# Fitting a minibinder to an Achromobacter DUF3304 protein

A phenylalanine sat in a loop of the target, a DUF3304 domain-containing protein from Achromobacter, with methionines and arginines nearby. An 81-residue minibinder gathered its first and third helices around that ring. Every structure and outcome here reflects a computer prediction, and none was measured at the bench.

Target sequence: MSVITYNYTPWDLTSVRIIDASGAVAGSGMIRSGGGEGSVSCCYTLKGTDFTVRWRGGDADLMRKHMFDGKFDDVLFAKETKVHFPYQEAPAGEGPLILELHIYPDEHIELALSRQLLDQARIPIPDTTRWLYEHHRDELVDYEDIHELRYVLAKVAKQAWTRYRIEEPQDMRAYMQLYFLVSSDFDRDADLAAVLQNPNRKPGDFGRAVAALSADKLARLKSTGAPAGDKNV

Starting binder: SSLDVEKAAEYIIKHKDKLRKYLDEVLKEKDISLDFYKELMKTVDSIDDSPEDHKKKLRKFVKENQEQFVFLLMDFIYEAK

Computed backbone of the complex, before any changes:
């Protein structure tokens, strides 16, 4: 089987290894924050239902600062996460069997089996970054390029997920549109806070609430709130 | 933050022989663009002949491909331990 890792943390990962109870090892290479597509590694035999994931990485800013000064290892973490994955029959269809590792912002890890090399991300950080940059580049002048935007957006995505479990694509786009284009503290607004904190909120509800905001409301958020796109997350 | 282009270029020049050996191994196992590999090694190999022009060309190449270089160099630094 092949292994792919989806990294929903704001950390760059230098290595990810999954280990079965017999000591058999599979791994993925470098995974940027918010990334995962292209991390496919072949070909492994893993058995059983109980796995240990060993993963190393760090804050992308600190890693980049220390790439060349001999202190790279000093800014890396090493983590170990145990995962139970009950027996499942292989997915129907053609193509290689893929073991998907999904690393969440709270550091828990979920496994899945599929035959899909692409488009299995559950928190759409790359797609949201591309969408925001393509449609609003002229409003993102403080960002050097799409890669700097992605770096900050991944941190905002961790905040949004941790506080409000924002992960549905429409909700993500709305959250990032407000954060990067309107105000970085938009969730202090009473109307928006009520939507975000509603225990009965369904996927997509936040996106719909933001789409219904008047131009006057958006202008007030922008004029009275903290500056949009704060890179210090 | 952005990759420090000057330090990246200096690091590539300083470690060119080990980097070539690493890239020869990785090219066989990873999906690295053959054109990217050829241009990088051509630029590095030419530095001794026309140092300032080729150092400028290397800095430009690093700047234009920062994302690829960030992960390539992190992987190389990690593996070279």
């Amino acid at each position: 089987m092949s292994v792919i890792t989806y990294n929903y943390t704001p950390w760059d990962l230098t290595s990810v290894r999954i280990i079965d109870a017999s000591g058999a090892v599979a791994g993925s290479g470098m995974i940027r924050s918010g990334g995962g597509e292209g991390s496919v590694s072949c070909c492994y035999t893993l058995k059983g239902t109980d796995f240990t994931v060993r993963w190393r990485g760090g804050d992308a800013d600190l890693m980049r600062k220390h790439m060349f000064d001999g202190k790279f290892d000093d800014v890396l973490f090493a983590k170990e996460t145990k995962v139970h994955f009950p027996y499942q029959e292989a997915p129907a269809g053609e193509g290689p069997l893929i073991l998907e590792l999904h690393i969440y912002p709270d550091e828990h890890i979920e496994l899945a089996l599929s035959r899909q090399l692409l488009d299995q991300a559950r928190i759409p950080i790359p797609d949201t970054t591309r969408w925001l940059y393509e449609h609003h580049r002229d409003e993102l002048v403080d960002y050097e390029d799409i890669h700097e935007l992605r770096y900050v957006l991944a941190k905002v995505a961790k905040q949004a997920w941790t506080r409000y479990r924002i992960e549905e694509p429409q909700d993500m786009r709305a959250y990032m549109q407000l954060y990067f284009l309107v105000s970085s503290d938009f969730d202090r607004d009473a109307d928006l806070a009520a939507v975000l904190q509603n225990p009965n909120r369904k996927p997509g509800d936040f996106g719909r609430a933001v789409a219904a905001l008047s131009a006057d409301k958006l202008a007030r958020l922008k004029s009275t709130g903290a500056p949009a796109g704060d890179k210090n997350v | 933050s952005s990759l420090d282009v000057e330090k990246a270029a200096e690091y590539i020049i300083k470690h060119k022989d080990k980097l070539r050996k690493y890239l020869d191994e990785v090219l066989k196992e990873k999906d690295i663009s053959l054109d990217f590999y050829k241009e990088l090694m051509k630029t590095v190999d030419s530095i001794d002949d026309s140092p300032e022009d080729h150092k400028k060309k290397l800095r430009k190449f690093v700047k234009e491909n920062q994302e690829q270089f960030v992960f390539l160099l992190m992987d190389f630094i990690y593996e070279a331990k």

Each mutant was built from, and compared with, the best design so far, called the parent.

## The binder's N-terminus and helix 3

Predicted binding deteriorated after S2E and F71M. Binder S2, in the N-terminal loop, had hydrogen-bonded to target E144, while F71 on helix 3 lay against target D12, M30 and R32. The mutant could not be placed reliably, so charge repulsion and the missing ring were only possible explanations.

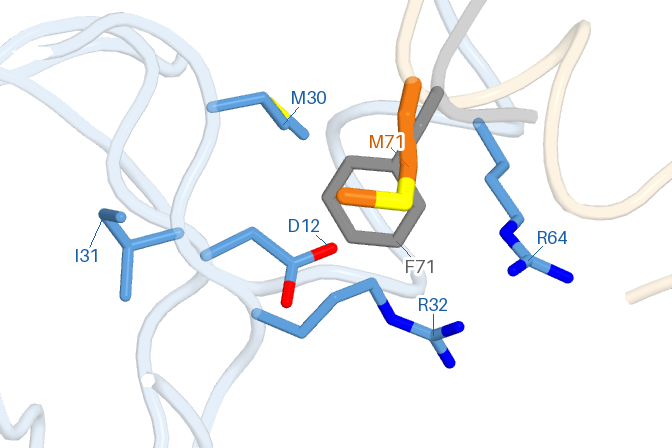
F71M beside target D12, M30 and R32, with the old side chain gray, the new one orange and target residues blue. Each close-up shows one of several predicted models, with close polar atoms joined by dashes; a bond that most other predictions lack is treated as absent in the text.

Introducing L3K and V70S decreased the predicted affinity. Binder L3 had rested on target M67 and F68, and binder V70 on target R64. No dependable pose emerged, but both edits made nonpolar contacts more polar, a plausible cost.

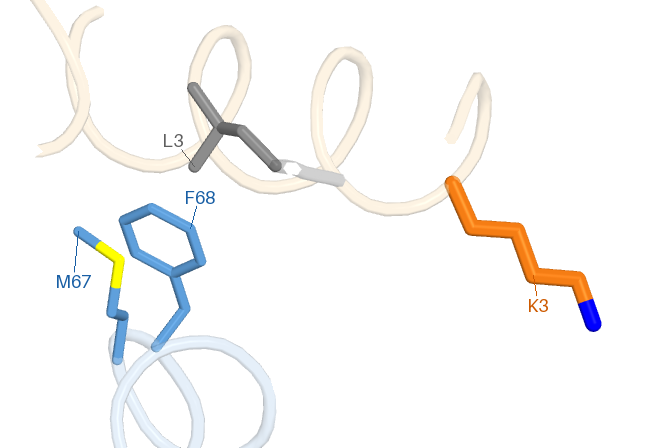
L3K near target M67 and F68, with the mutant laid onto the parent's pose.

## Helix 1 and the target's F68 loop

The modelled affinity of the L3M, K7W mutant seemed lower than the parent's. Both original side chains had touched target F68. Methionine and tryptophan can suit an aromatic neighbor, so shape may have been the problem, though the mutant's placement was uncertain.

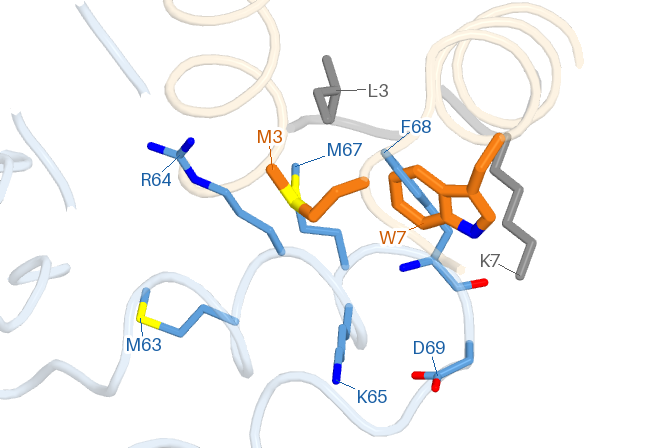
L3M and K7W laid onto the parent's pose, near target R64, M67 and F68.

Judged against the parent, Y11M diminished predicted binding. Binder Y11 had leaned on target F68, and a flexible methionine probably replaced that ring poorly. Its own contacts could not be established.

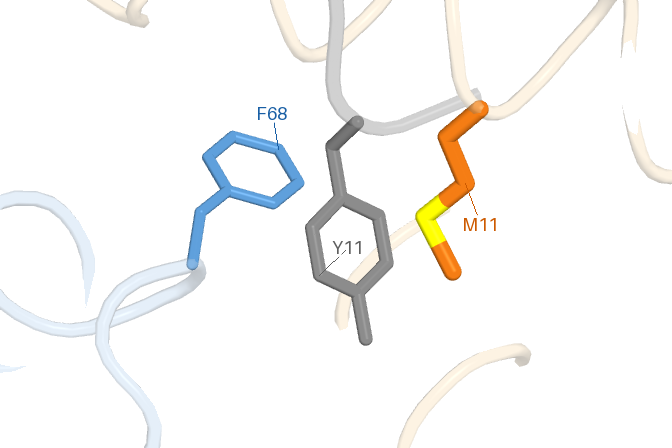
Y11M next to target F68.

With A8I, the complex was expected to be less stable. The binder's small A8 had also met target F68. A branched isoleucine may have crowded the spot, although no trustworthy structure showed this.

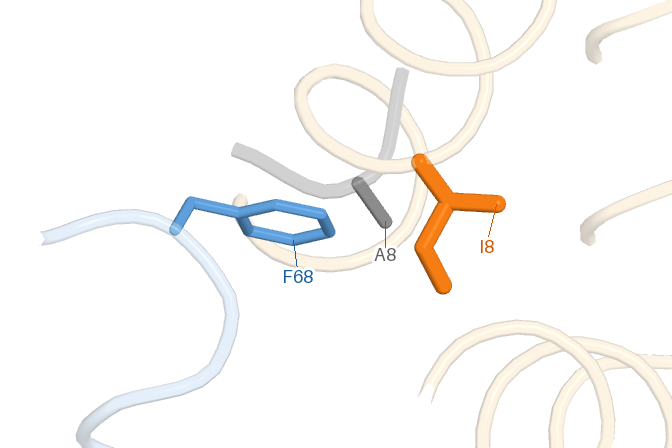
A8I next to target F68.

Predicted binding remained comparable after Y11F and K21S, and the starting design stayed the parent. Binder F11 kept the contact with target F68, while position 21 made no lasting contact in either form. Taken with Y11M, this suggested that the ring mattered more than its hydroxyl.

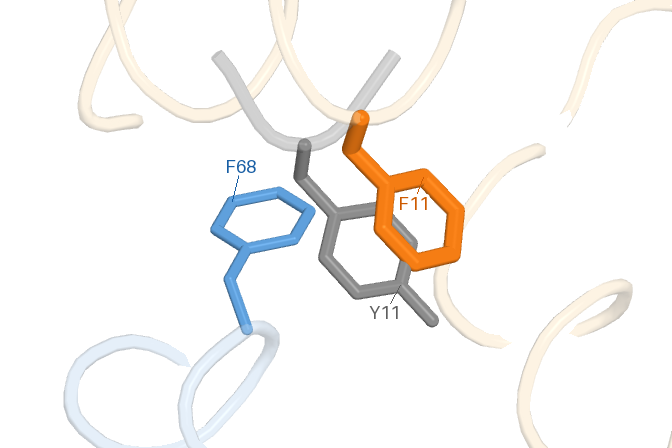
Y11F next to target F68.

## Along helix 3

Introducing S2K and Y78Q increased the predicted affinity, and this mutant became the parent. Binder K2 formed a salt bridge with target E144 where serine had made a hydrogen bond. On helix 3, Q78 touched target T14 and F72 in place of tyrosine's partner, target R56. The charge pairing was a plausible benefit, but neither edit was tested alone.

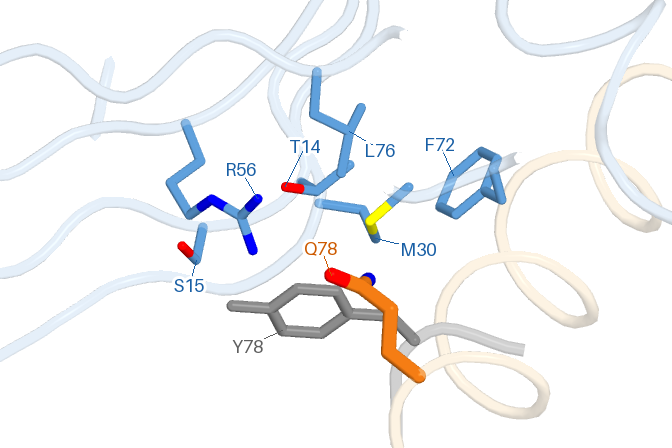
Y78Q among target T14, R56 and F72.

The E67A, L73K mutant appeared to have far lower computed affinity than its parent. Binder E67 had formed salt bridges with target R32 and R64, hydrogen-bonded to target Y151 and touched target H147. Binder L73 had lain against target F68. The pose was unresolved, but alanine could not supply those polar bonds, and lysine probably suited the ring less well.

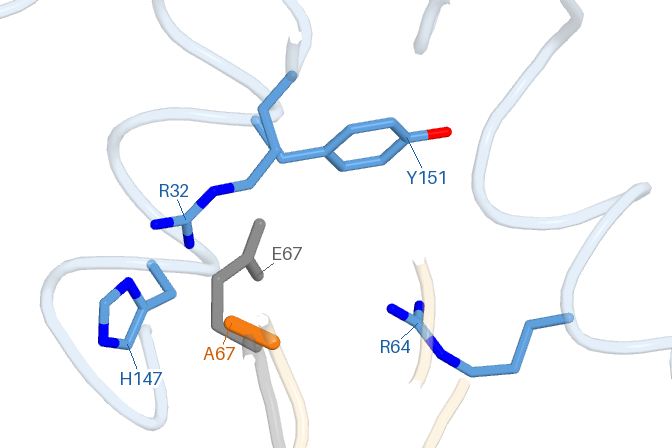
E67A with target R32, R64, H147 and Y151.

Against the parent, E67W with M74W greatly diminished predicted binding. The binder again lost its acid at 67, along with a methionine that had nestled among target M30, M63, R64, M67 and F72. Rigid tryptophan may have overfilled that pocket, though no reliable model confirmed a clash.

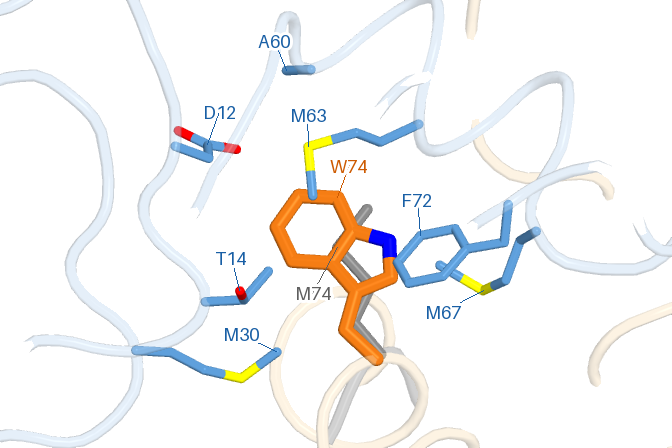
M74W among target M30, M63, M67 and F72.

Once the binder acquired E67Y alone, the complex was predicted to be less stable. Tyrosine's position was unclear, but it lacked the charge to pair with target R32 and R64. Losing that pairing was consistent with all the replacements tried here, none of which was kept.

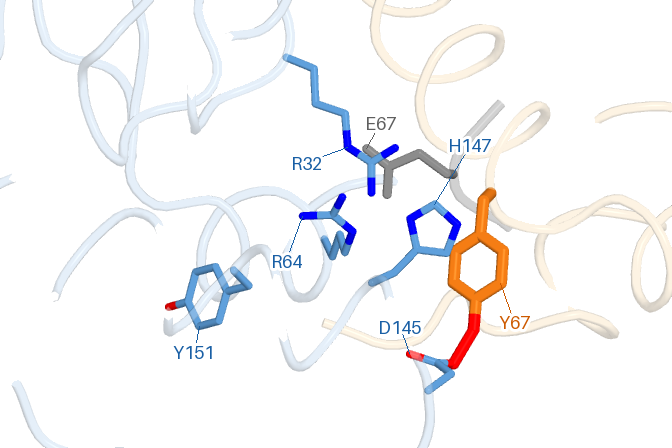
E67Y near target R32, R64, H147 and Y151.

## The target's strands and the face of helix 3

Predicted binding improved greatly after D31M and Q78Y, and both passed into the new parent. In a binder loop, D31 had had no consistent partner, whereas M31 lay across target strand residues S15, R17, G27 and S28. The restored binder Y78 exchanged target T14 and F72 for R56, L76 and A78.

The binder also shifted. Its E29 reached target V25 and formed a salt bridge with target R17, while its S1 and K2 let go of target D61 and E144. An uncharged methionine may have settled against the strands more easily than aspartate, but the credit belonged to the pair of edits.

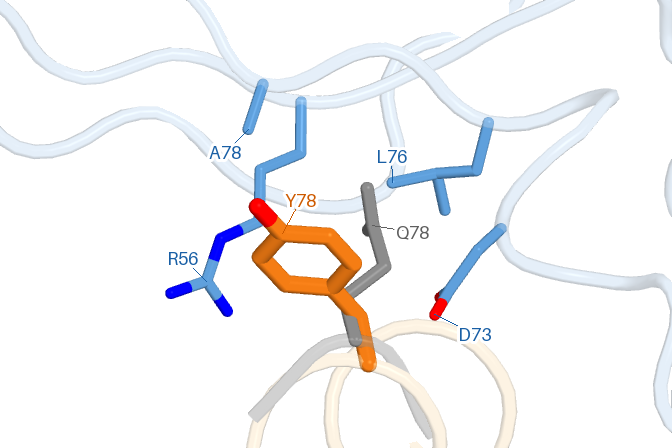
Q78Y near target R56, L76 and A78, with the old binder laid onto the new pose.

Introducing D75P and E79D sharply decreased the predicted affinity. Binder D75 had hydrogen-bonded to target S15 and paired with target R17 and R56, and binder E79 had also paired with R56. Proline met only target M30, and the shorter D79 held no stable contact. The binder moved, regaining its N-terminal bonds but losing E29's hold on target R17 and V25. Proline may also have strained helix 3.

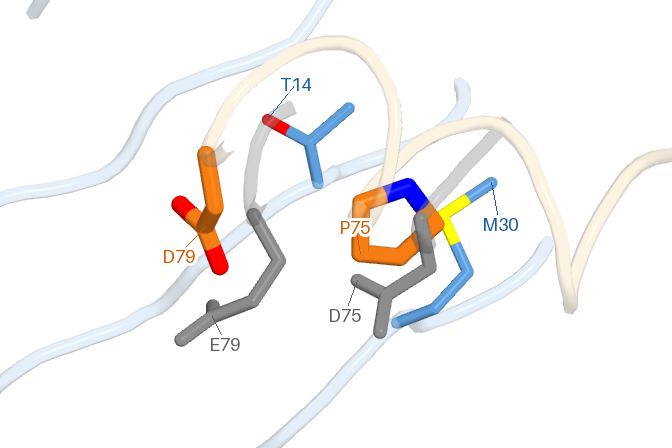
D75P and E79D with target T14 and M30, the old binder laid onto the new pose.

The V70T mutant's modelled affinity came out higher, making it the parent. Binder V70 had only grazed target R64 and M67, while T70 sat more firmly against M67. Threonine keeps valine's branched shape and adds a hydroxyl, perhaps suiting a border between polar and nonpolar surface. The earlier serine lacked that branch, though it came with L3K and in a different parent.

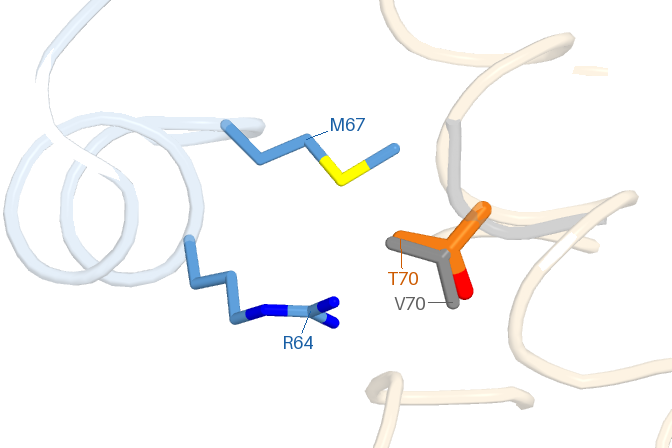
V70T beside target R64 and M67.

## Around the loop after helix 1

Compared with the parent, E29Y and F71V conferred much weaker predicted binding. Binder Y29 kept target V25 and gained a backbone hydrogen bond with target Y44, but lost the salt bridge to target R17 and the backbone pairing with target G27. Binder V71 retained target T14 and M30 without reaching D12 and L13. New contacts, including a salt bridge from binder E25 to target R17, apparently did not compensate.

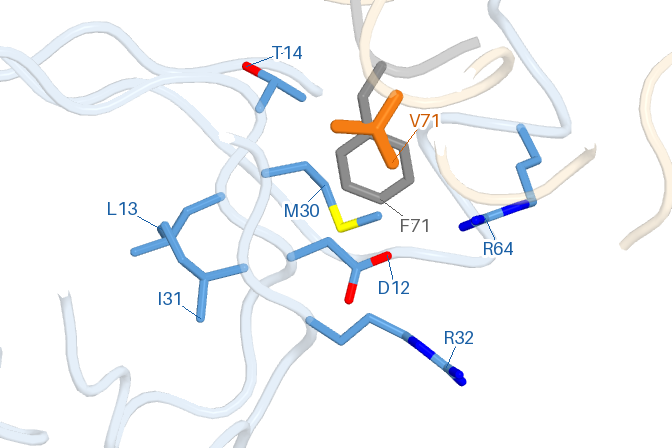
F71V among target D12, L13, T14 and M30.

With A8Y and K30A, the complex was expected to be far less stable. Binder Y8 touched target M67 and F68, where alanine had merely brushed F68, but binder L3 lost both partners, suggesting that the larger residue displaced it. Binder A30 gave up lysine's hydrogen bond to the target C43 backbone, while contacting target S41 and Y44 and making a backbone hydrogen bond with the latter. Binder M31 also lost target R17. Either edit could have been responsible.

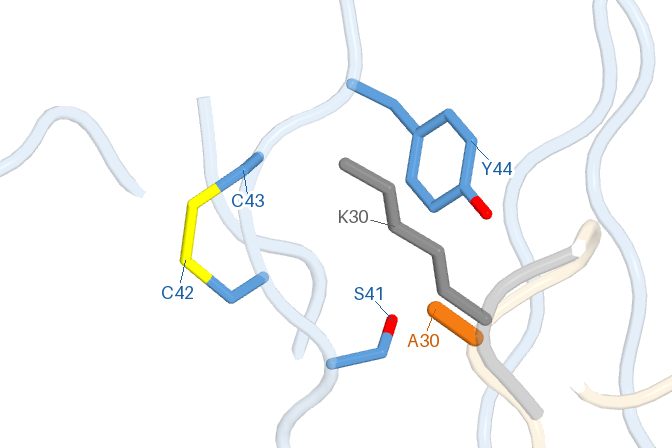
K30A beside target S41, C42, C43 and Y44.

Predicted binding deteriorated severely after E29Y and D75N. Both binder acids had paired with target R17, and D75 with target R56 too. Now Y29 only skimmed target S41, C42 and Y44, N75 scarcely reached target T14 and S15, and binder M31 slipped off target S15 and G27. Removing both charges probably loosened the grip on the strands.

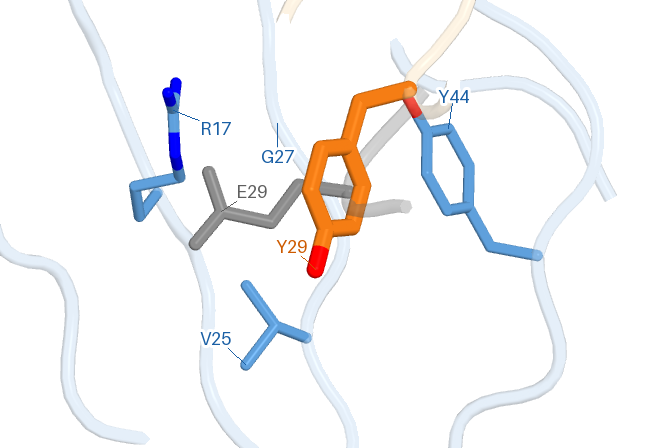
E29Y with target R17, V25, G27 and Y44.

## The interface as a whole

The best design was the V70T mutant, which differed from the start by S2K, D31M and V70T. It was predicted to bind far better than the start, with a confidently modelled interface.

Final binder: SKLDVEKAAEYIIKHKDKLRKYLDEVLKEKMISLDFYKELMKTVDSIDDSPEDHKKKLRKFVKENQEQFTFLLMDFIYEAK

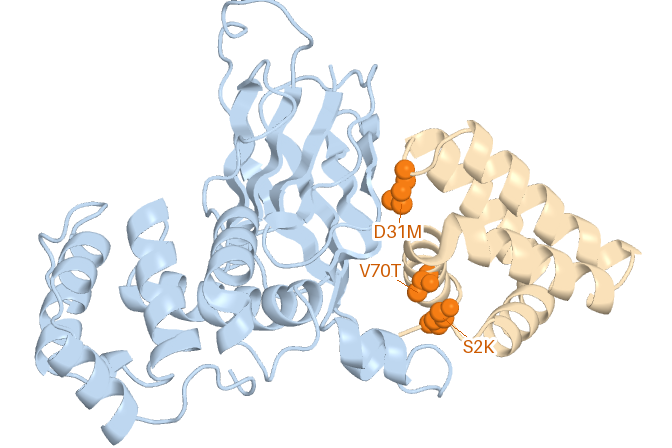
The final complex, with the target pale blue, the binder pale orange and side chains that differ from the start as orange spheres.

The predictions favored a nonpolar collar around target F68, built from binder L3, L73, I77 and an aromatic ring at 11, with position 8 kept small. On helix 3, they favored flexible M74 among target M63, M67 and F72, aromatic F71 near target M30, and threonine at 70. Methionine at 31 and tyrosine at 78, favored as a pair, extended the interface across the target's strands.

The target's arginines were best matched by binder acids: E29 and D75 for R17, D75 and E79 for R56, and E67 for R32. Although many edits were judged only in pairs, the predictions argued against removing those acids, placing lysine at 3 or 73, adding bulk at 8 or 74, or putting proline in helix 3.